# Mutating a minibinder against a Bacillales aminoglycoside phosphotransferase family protein

The target was an aminoglycoside phosphotransferase family protein from Bacillales.

Target sequence: MWKESLAGVKSVELVKGLAKQLVFFLVGLHSISGEKVSRDLNLNVRNPREEMYNLYDKIQYKLFPSIRKDAQKEISQSFETFLKGEALSNLGITLLHGDFGASNILWNPETSMISGIIDFGGSGLGDPAYDFAGIFSSYGEDFFNMCINLYPNGTEIFERVKFYKSTFALQEALHGFENNDRQAFENGIKDYR

Starting binder: MSEEQLKAFIELIAEAFRRAGIFSGKLTVEIIDGVVVFVIRDDDDDDDDDDDGLYRLRLRRLQ

Predicted starting complex, target first:
Amino acid sequence: MWKESLAGVKSVELVKGLAKQLVFFLVGLHSISGEKVSRDLNLNVRNPREEMYNLYDKIQYKLFPSIRKDAQKEISQSFETFLKGEALSNLGITLLHGDFGASNILWNPETSMISGIIDFGGSGLGDPAYDFAGIFSSYGEDFFNMCINLYPNGTEIFERVKFYKSTFALQEALHGFENNDRQAFENGIKDYR
Amino acid sequence: MSEEQLKAFIELIAEAFRRAGIFSGKLTVEIIDGVVVFVIRDDDDDDDDDDDGLYRLRLRRLQ
């Protein structure tokens, strides 16, 4: 049974410590080789171009009728720029958490240390930038910047992280649409109406 | 995923925890509703039983 903390971290020094712990965990995770691990462990491969193309298609078909026209243009421009991007062509795949955000990161408030990471159900091999999008979405730009500055080659993944994070509200809306979850739909679509 | 494959996956994740220095006590692997959970517990504590110390990390946005 999980409990949410009622108090956040209040010290910059403690926040920096947590950023270091999360990044060092991700560096370790993302250092795990893709193809060999995929075969040995029968892990899913999350091709970022294919995944985002499929997401874009669903957003257009299922969500655009509920989205104002100027937002439709912005979404289309963002997805099409990403999908045509050359960075995806030579992207090394690594082991991901796949849902690396506040709902799945546990800490001990007495020690201000990470105490657990949960829900590896979406784990597989893919773009390491995706795990940082969860950090950005959950904890905001300042904390994300702390994390990305500690990550080897962080500047090289920055634009992909921003793109992935930009899709999360639409993913929530899509989930709500597909599963008749009105709250998730409204939460996800609200800024696009 | 076979049992052997799951064990190998768990060992990879445990190594990521160790490399990060997050592991200072007992690393416990639990399966809750079919989801693998990695929890770090203090070896010195008795179980308090009602509260297993599993809190989601929430941060205030830095200003």

Every structure and outcome here reflects a computed prediction of the interface, not a laboratory measurement.

## A20Q

Binder A20, in the loop after the helix, lay against target F24 and F25. The glutamine mutant ranked lower than its parent, the starting binder, and was dropped. It could not be placed reliably, but a polar amide may have suited this aromatic patch poorly.

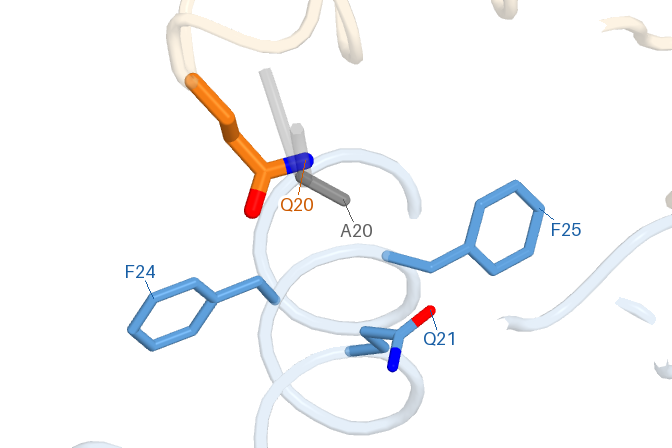
A20Q overlaid on the parent's pose near target Q21, F24 and F25, with the old side chain gray, the new one orange and target residues blue. These views use one predicted model apiece and draw its polar contacts as dashes; only those that persist from model to model count as bonds in the text.

## A16I/A20R/I40S/G53W

Binder A16 touched target F25, G28 and L29, and A20 touched F24 and F25. Binder I40 paired backbones with target S115, while G53 grazed W107 and S115. Predicted affinity fell sharply. With no dependable pose, the loss could not be traced to any one mutation.

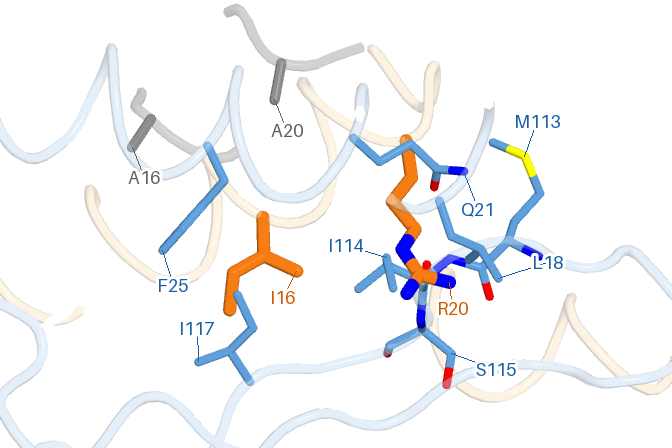
A16I and A20R overlaid on the parent's pose, with target Q21, F25, S115 and I117.

## R58Y

Binder R58 formed a salt bridge with target E4. Tyrosine left the ranking essentially unchanged and was not kept. It hydrogen-bonded to E4 and rested against E4 and A102, perhaps compensating for the missing charge. Binder D51 lost its salt bridge to target K3.

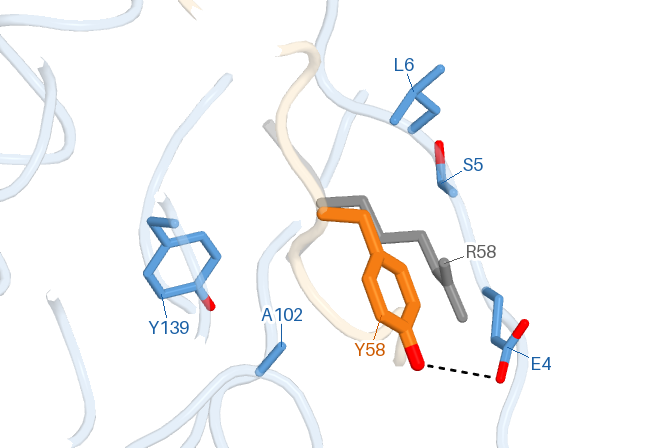
R58Y with target E4, A102 and Y139.

## F17I/D52M/L54V/L59Y

Binder F17 contacted target F25 and I117, D52 brushed M1, and L59 met V9, Y139 and F143. Binder L54 touched target W2 and L106 and paired backbones with K3. The mutant was a poorer predicted binder. Its placement was too uncertain to reveal why.

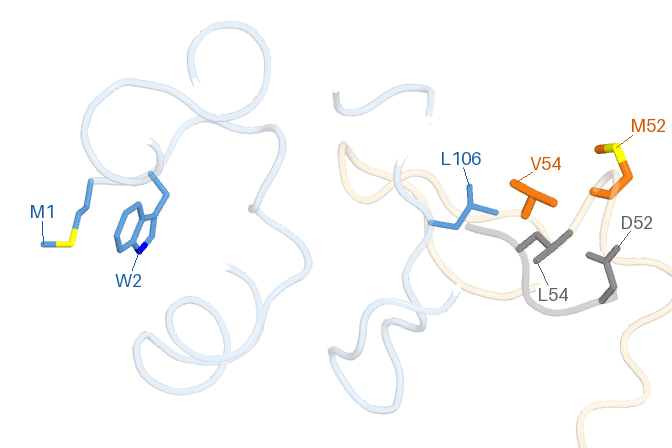
L54V and D52M with target M1, W2 and L106.

## Y55R

Binder Y55 lay across target K3, E4, S5 and P109, with a backbone hydrogen bond to W107. With arginine, the modelled interaction got weaker. No trustworthy pose emerged, though losing the ring's broad packing surface was a plausible cause.

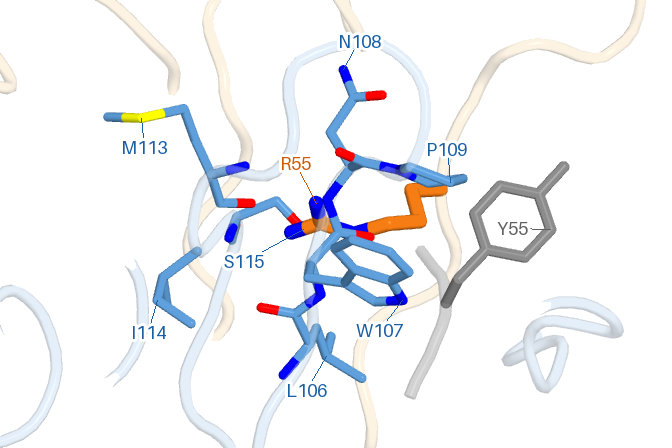
Y55R overlaid on the parent's pose, with target L106, W107 and P109.

## D51W

Binder D51 leaned on target K3 and formed a salt bridge with it. The mutant ranked about level, so the parent stayed. Tryptophan found no lasting partner, and binder L54, Y55 and R56 also lost contacts with K3, suggesting that these contributed little.

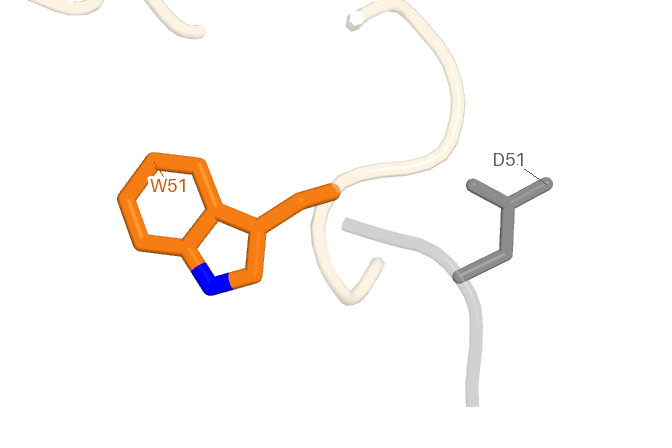
D51W with the parent overlaid on the new pose and no target residue close enough to draw.

## V37E

Binder V37, on the second strand, touched target W2 and I118. Predicted affinity held about steady, and glutamate was not adopted. It retained I118, but both it and binder I32 lost W2, and binder D51 and L54 lost bonds to target K3. The site apparently tolerated a polar residue.

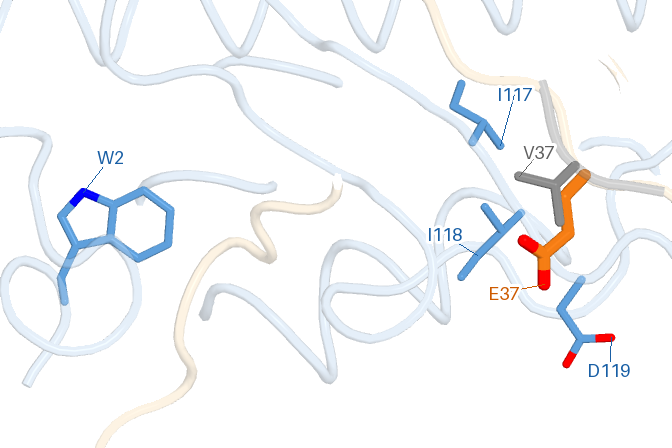
V37E with target W2, I117, I118 and D119.

## F17W

From the binder's helix, F17 reached target F25 and I117. Tryptophan made no appreciable difference to the ranking and was left behind. It kept both partners and added target G116, while binder D51 lost its salt bridge. There seemed to be room for a larger ring, but no net benefit.

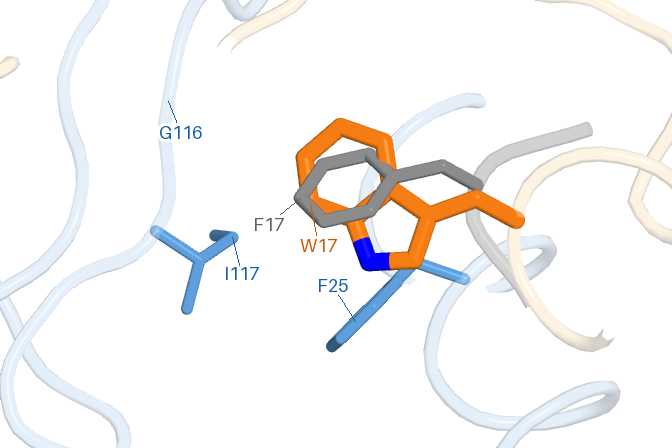
F17W with target F25, G116 and I117.

## Q5K

Binder Q5, early in the helix, rested on target L41. The lysine mutant was predicted to bind far more tightly and became the parent.

K5 still touched only L41. Elsewhere, binder L12 gained target V37 and L95, and binder R19 hydrogen-bonded to the backbone of target S31. Binder F9 lost L41, and L54 lost its backbone bond to target K3. Attraction to nearby target D40 might have helped seat the helix, but no salt bridge appeared, and the local contacts did not explain so large a gain.

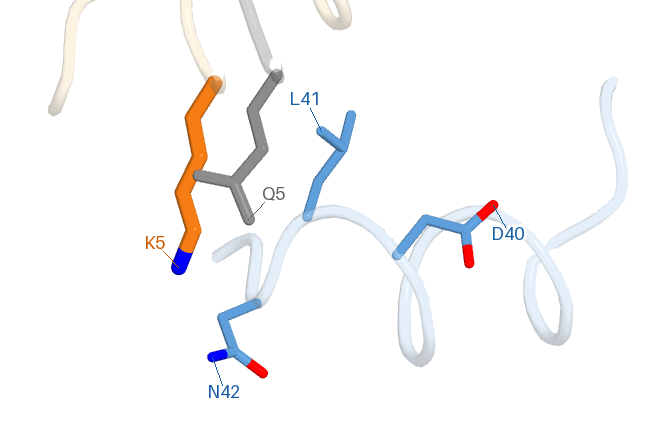
Q5K with target D40, L41 and N42.

## A20Q on the Q5K background

In this parent, binder A20 touched only target F24. Glutamine made it a much poorer predicted binder. Again no reliable pose was found, strengthening the inference that this patch disfavored a polar side chain.

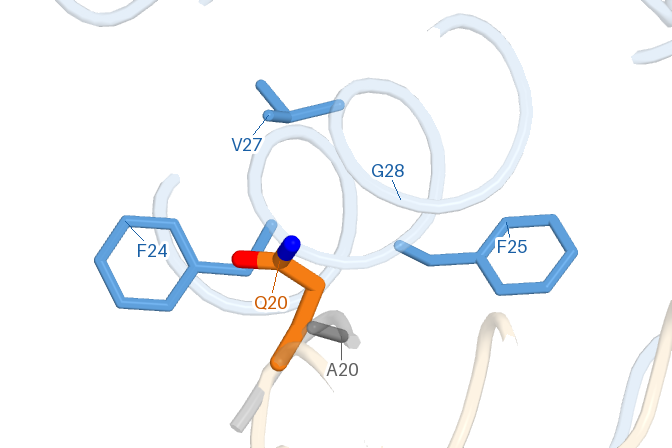
A20Q with target F24, F25, V27 and G28.

## I40V

Binder I40 sat against target S115 and hydrogen-bonded to it, backbone to backbone. Predicted affinity fell with valine. Both interactions survived, but binder L12 lost target L41 and binder F23 lost Q21, while R19 gained target G28. The shorter side chain may have subtly changed the binder's seating.

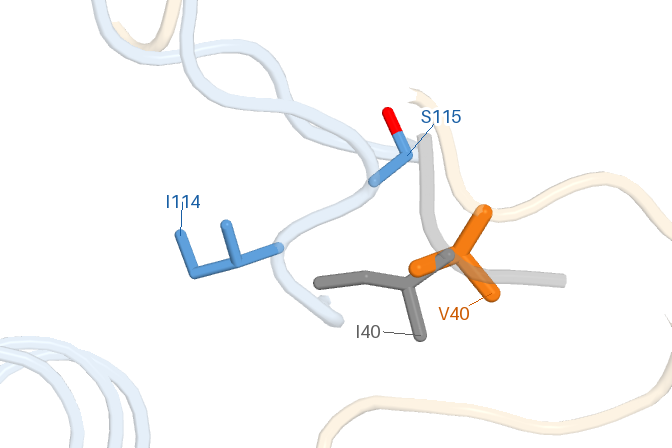
I40V with target I114 and S115.

## R56W

Binder R56 touched target W2 and S103, hydrogen-bonded to the backbones of K3 and S103, and formed a salt bridge with E4. The mutant ranked far lower. Tryptophan made no persistent contact and the pose shifted, separating binder L12 from target V37 and L41, and binder R19 from target S31. A rigid, neutral ring probably could not replace arginine's polar network.

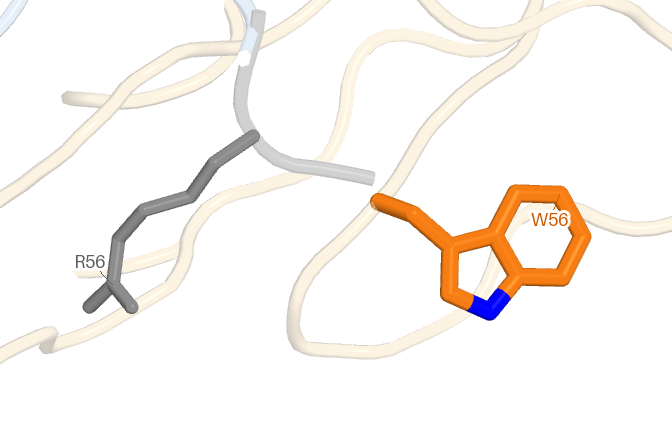
R56W with the parent overlaid on the new pose and no target residue near enough to show.

## V37S

Binder V37 still lay against target W2 and I118. With serine the modelled interaction got stronger, making Q5K/V37S the parent.

S37 gave up W2, kept I118 and hydrogen-bonded to the backbone of target D119. Binder I13 gained target F25, and A16 gained F25 and G28, although the L12 and R19 contacts acquired with Q5K disappeared. Since glutamate had brought no gain, the likely advantage was a short hydroxyl able to bond to the backbone, rather than polarity alone.

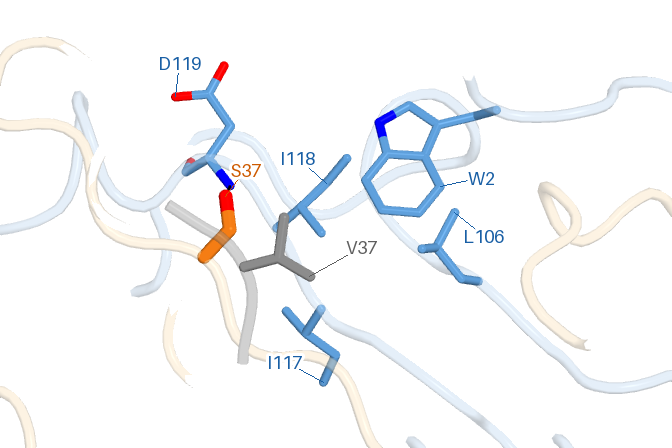
V37S with target W2, I118 and D119.

## A16V/A20L/G21P/I22D

Binder A16 contacted target F25, G28 and L29, and A20 met F24 and F25. Binder G21 had no regular partner, and I22 touched target Q21. Predicted affinity rose, and all four mutations were carried forward.

V16 and L20 kept the alanines' partners, P21 reached target F24, and D22 only skimmed M113. Binder I13 lost target F25. Larger nonpolar side chains may have covered the aromatic patch better, and proline may have stiffened the loop, but no mutation was tested alone.

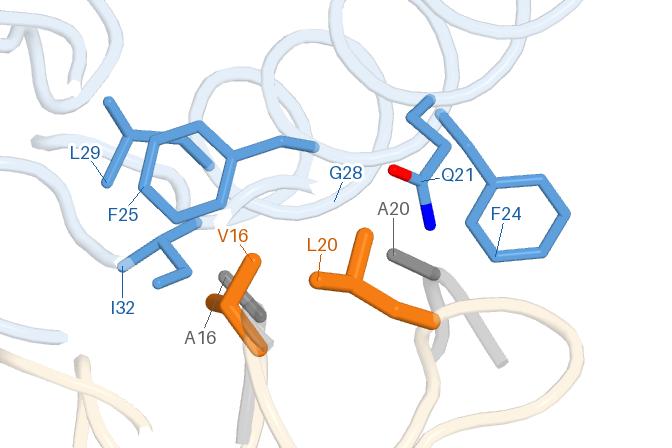
A16V and A20L with target F24, F25, G28 and L29.

## K5Q/R19K/V35I/L62R

Binder K5 touched target L41, and V35 touched D119 and G121; binder R19 and L62 had no stable contacts. The mutant ranked about the same, and the parent was retained. Q5 kept L41 and added a hydrogen bond to the backbone of target D40. I35 kept valine's partners, while K19 and R62 remained unengaged. Lysine's earlier advantage may have depended on context, or the other mutations may have offset its removal.

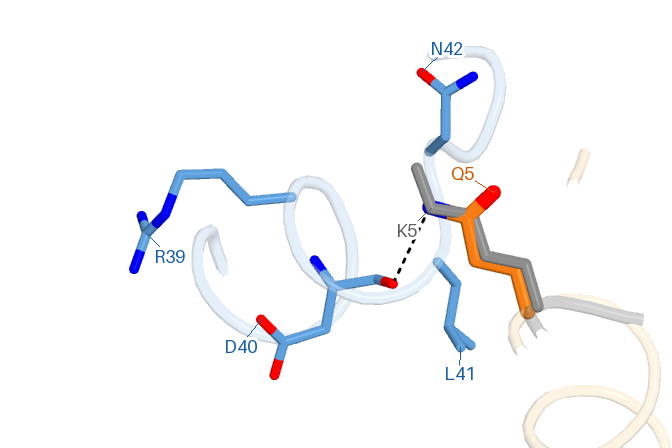
K5Q with target R39, D40, L41 and N42.

## F17Y/R19M/I40P/L62V

Binder F17 lay against target F25 and I117, and I40 paired with S115, while binder R19 and L62 lacked steady partners. The mutant was predicted to bind far more weakly and had no dependable pose. Proline, lacking a backbone NH, could have disrupted strand pairing, and tyrosine could have buried a hydroxyl, but neither effect was isolated.

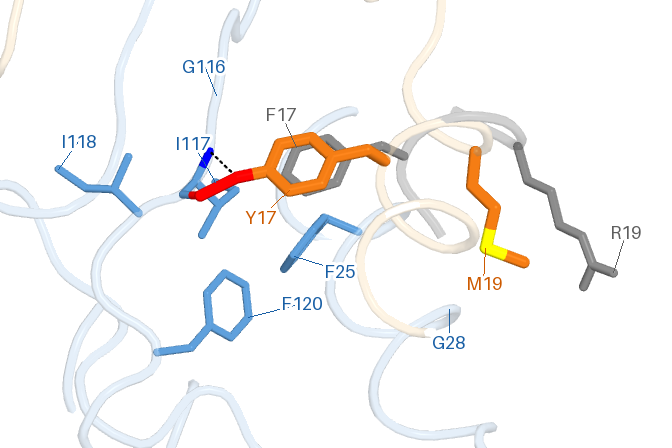
F17Y and R19M with target F25, G28, I117 and F120.

## Q5K/A16V/A20L/G21P/I22D/V37S

The best design combined these six mutations. It ranked far higher than the starting binder, and its interface was predicted with confidence.

Final sequence: MSEEKLKAFIELIAEVFRRLPDFSGKLTVEIIDGVVSFVIRDDDDDDDDDDDGLYRLRLRRLQ

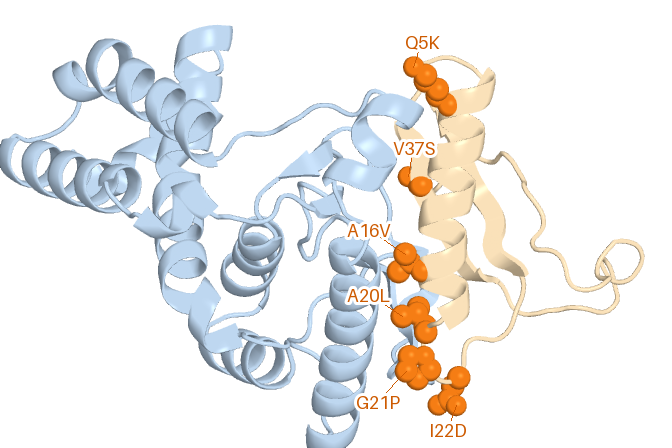
The whole final complex, with the target pale blue, the binder pale orange and side chains that differ from the start as orange spheres.

The predictions favored a nonpolar helical face. Binder F9 lay against target L43, L95, F120 and S123, with L12 on I32, I13 on F120, and F17 on F25 and I117. Around target F24, F25, G28 and L29, they favored binder V16, L20 and P21, introduced together with D22. Lysine at binder position 5, beside target L41, helped in at least one background.

They also favored an intact strand, with binder V36, F38 and I40 pairing backbones with target F120, I117 and S115, respectively. Alongside, binder V35 covered target D119 and G121, and a small hydrogen-bonding side chain suited position 37.

The changes they disfavored were glutamine at binder position 20, shortening I40 to valine, and probably proline in that strand. Y55R and R56W also lowered predicted affinity, so that loop deserved caution even though it was absent from the final interface.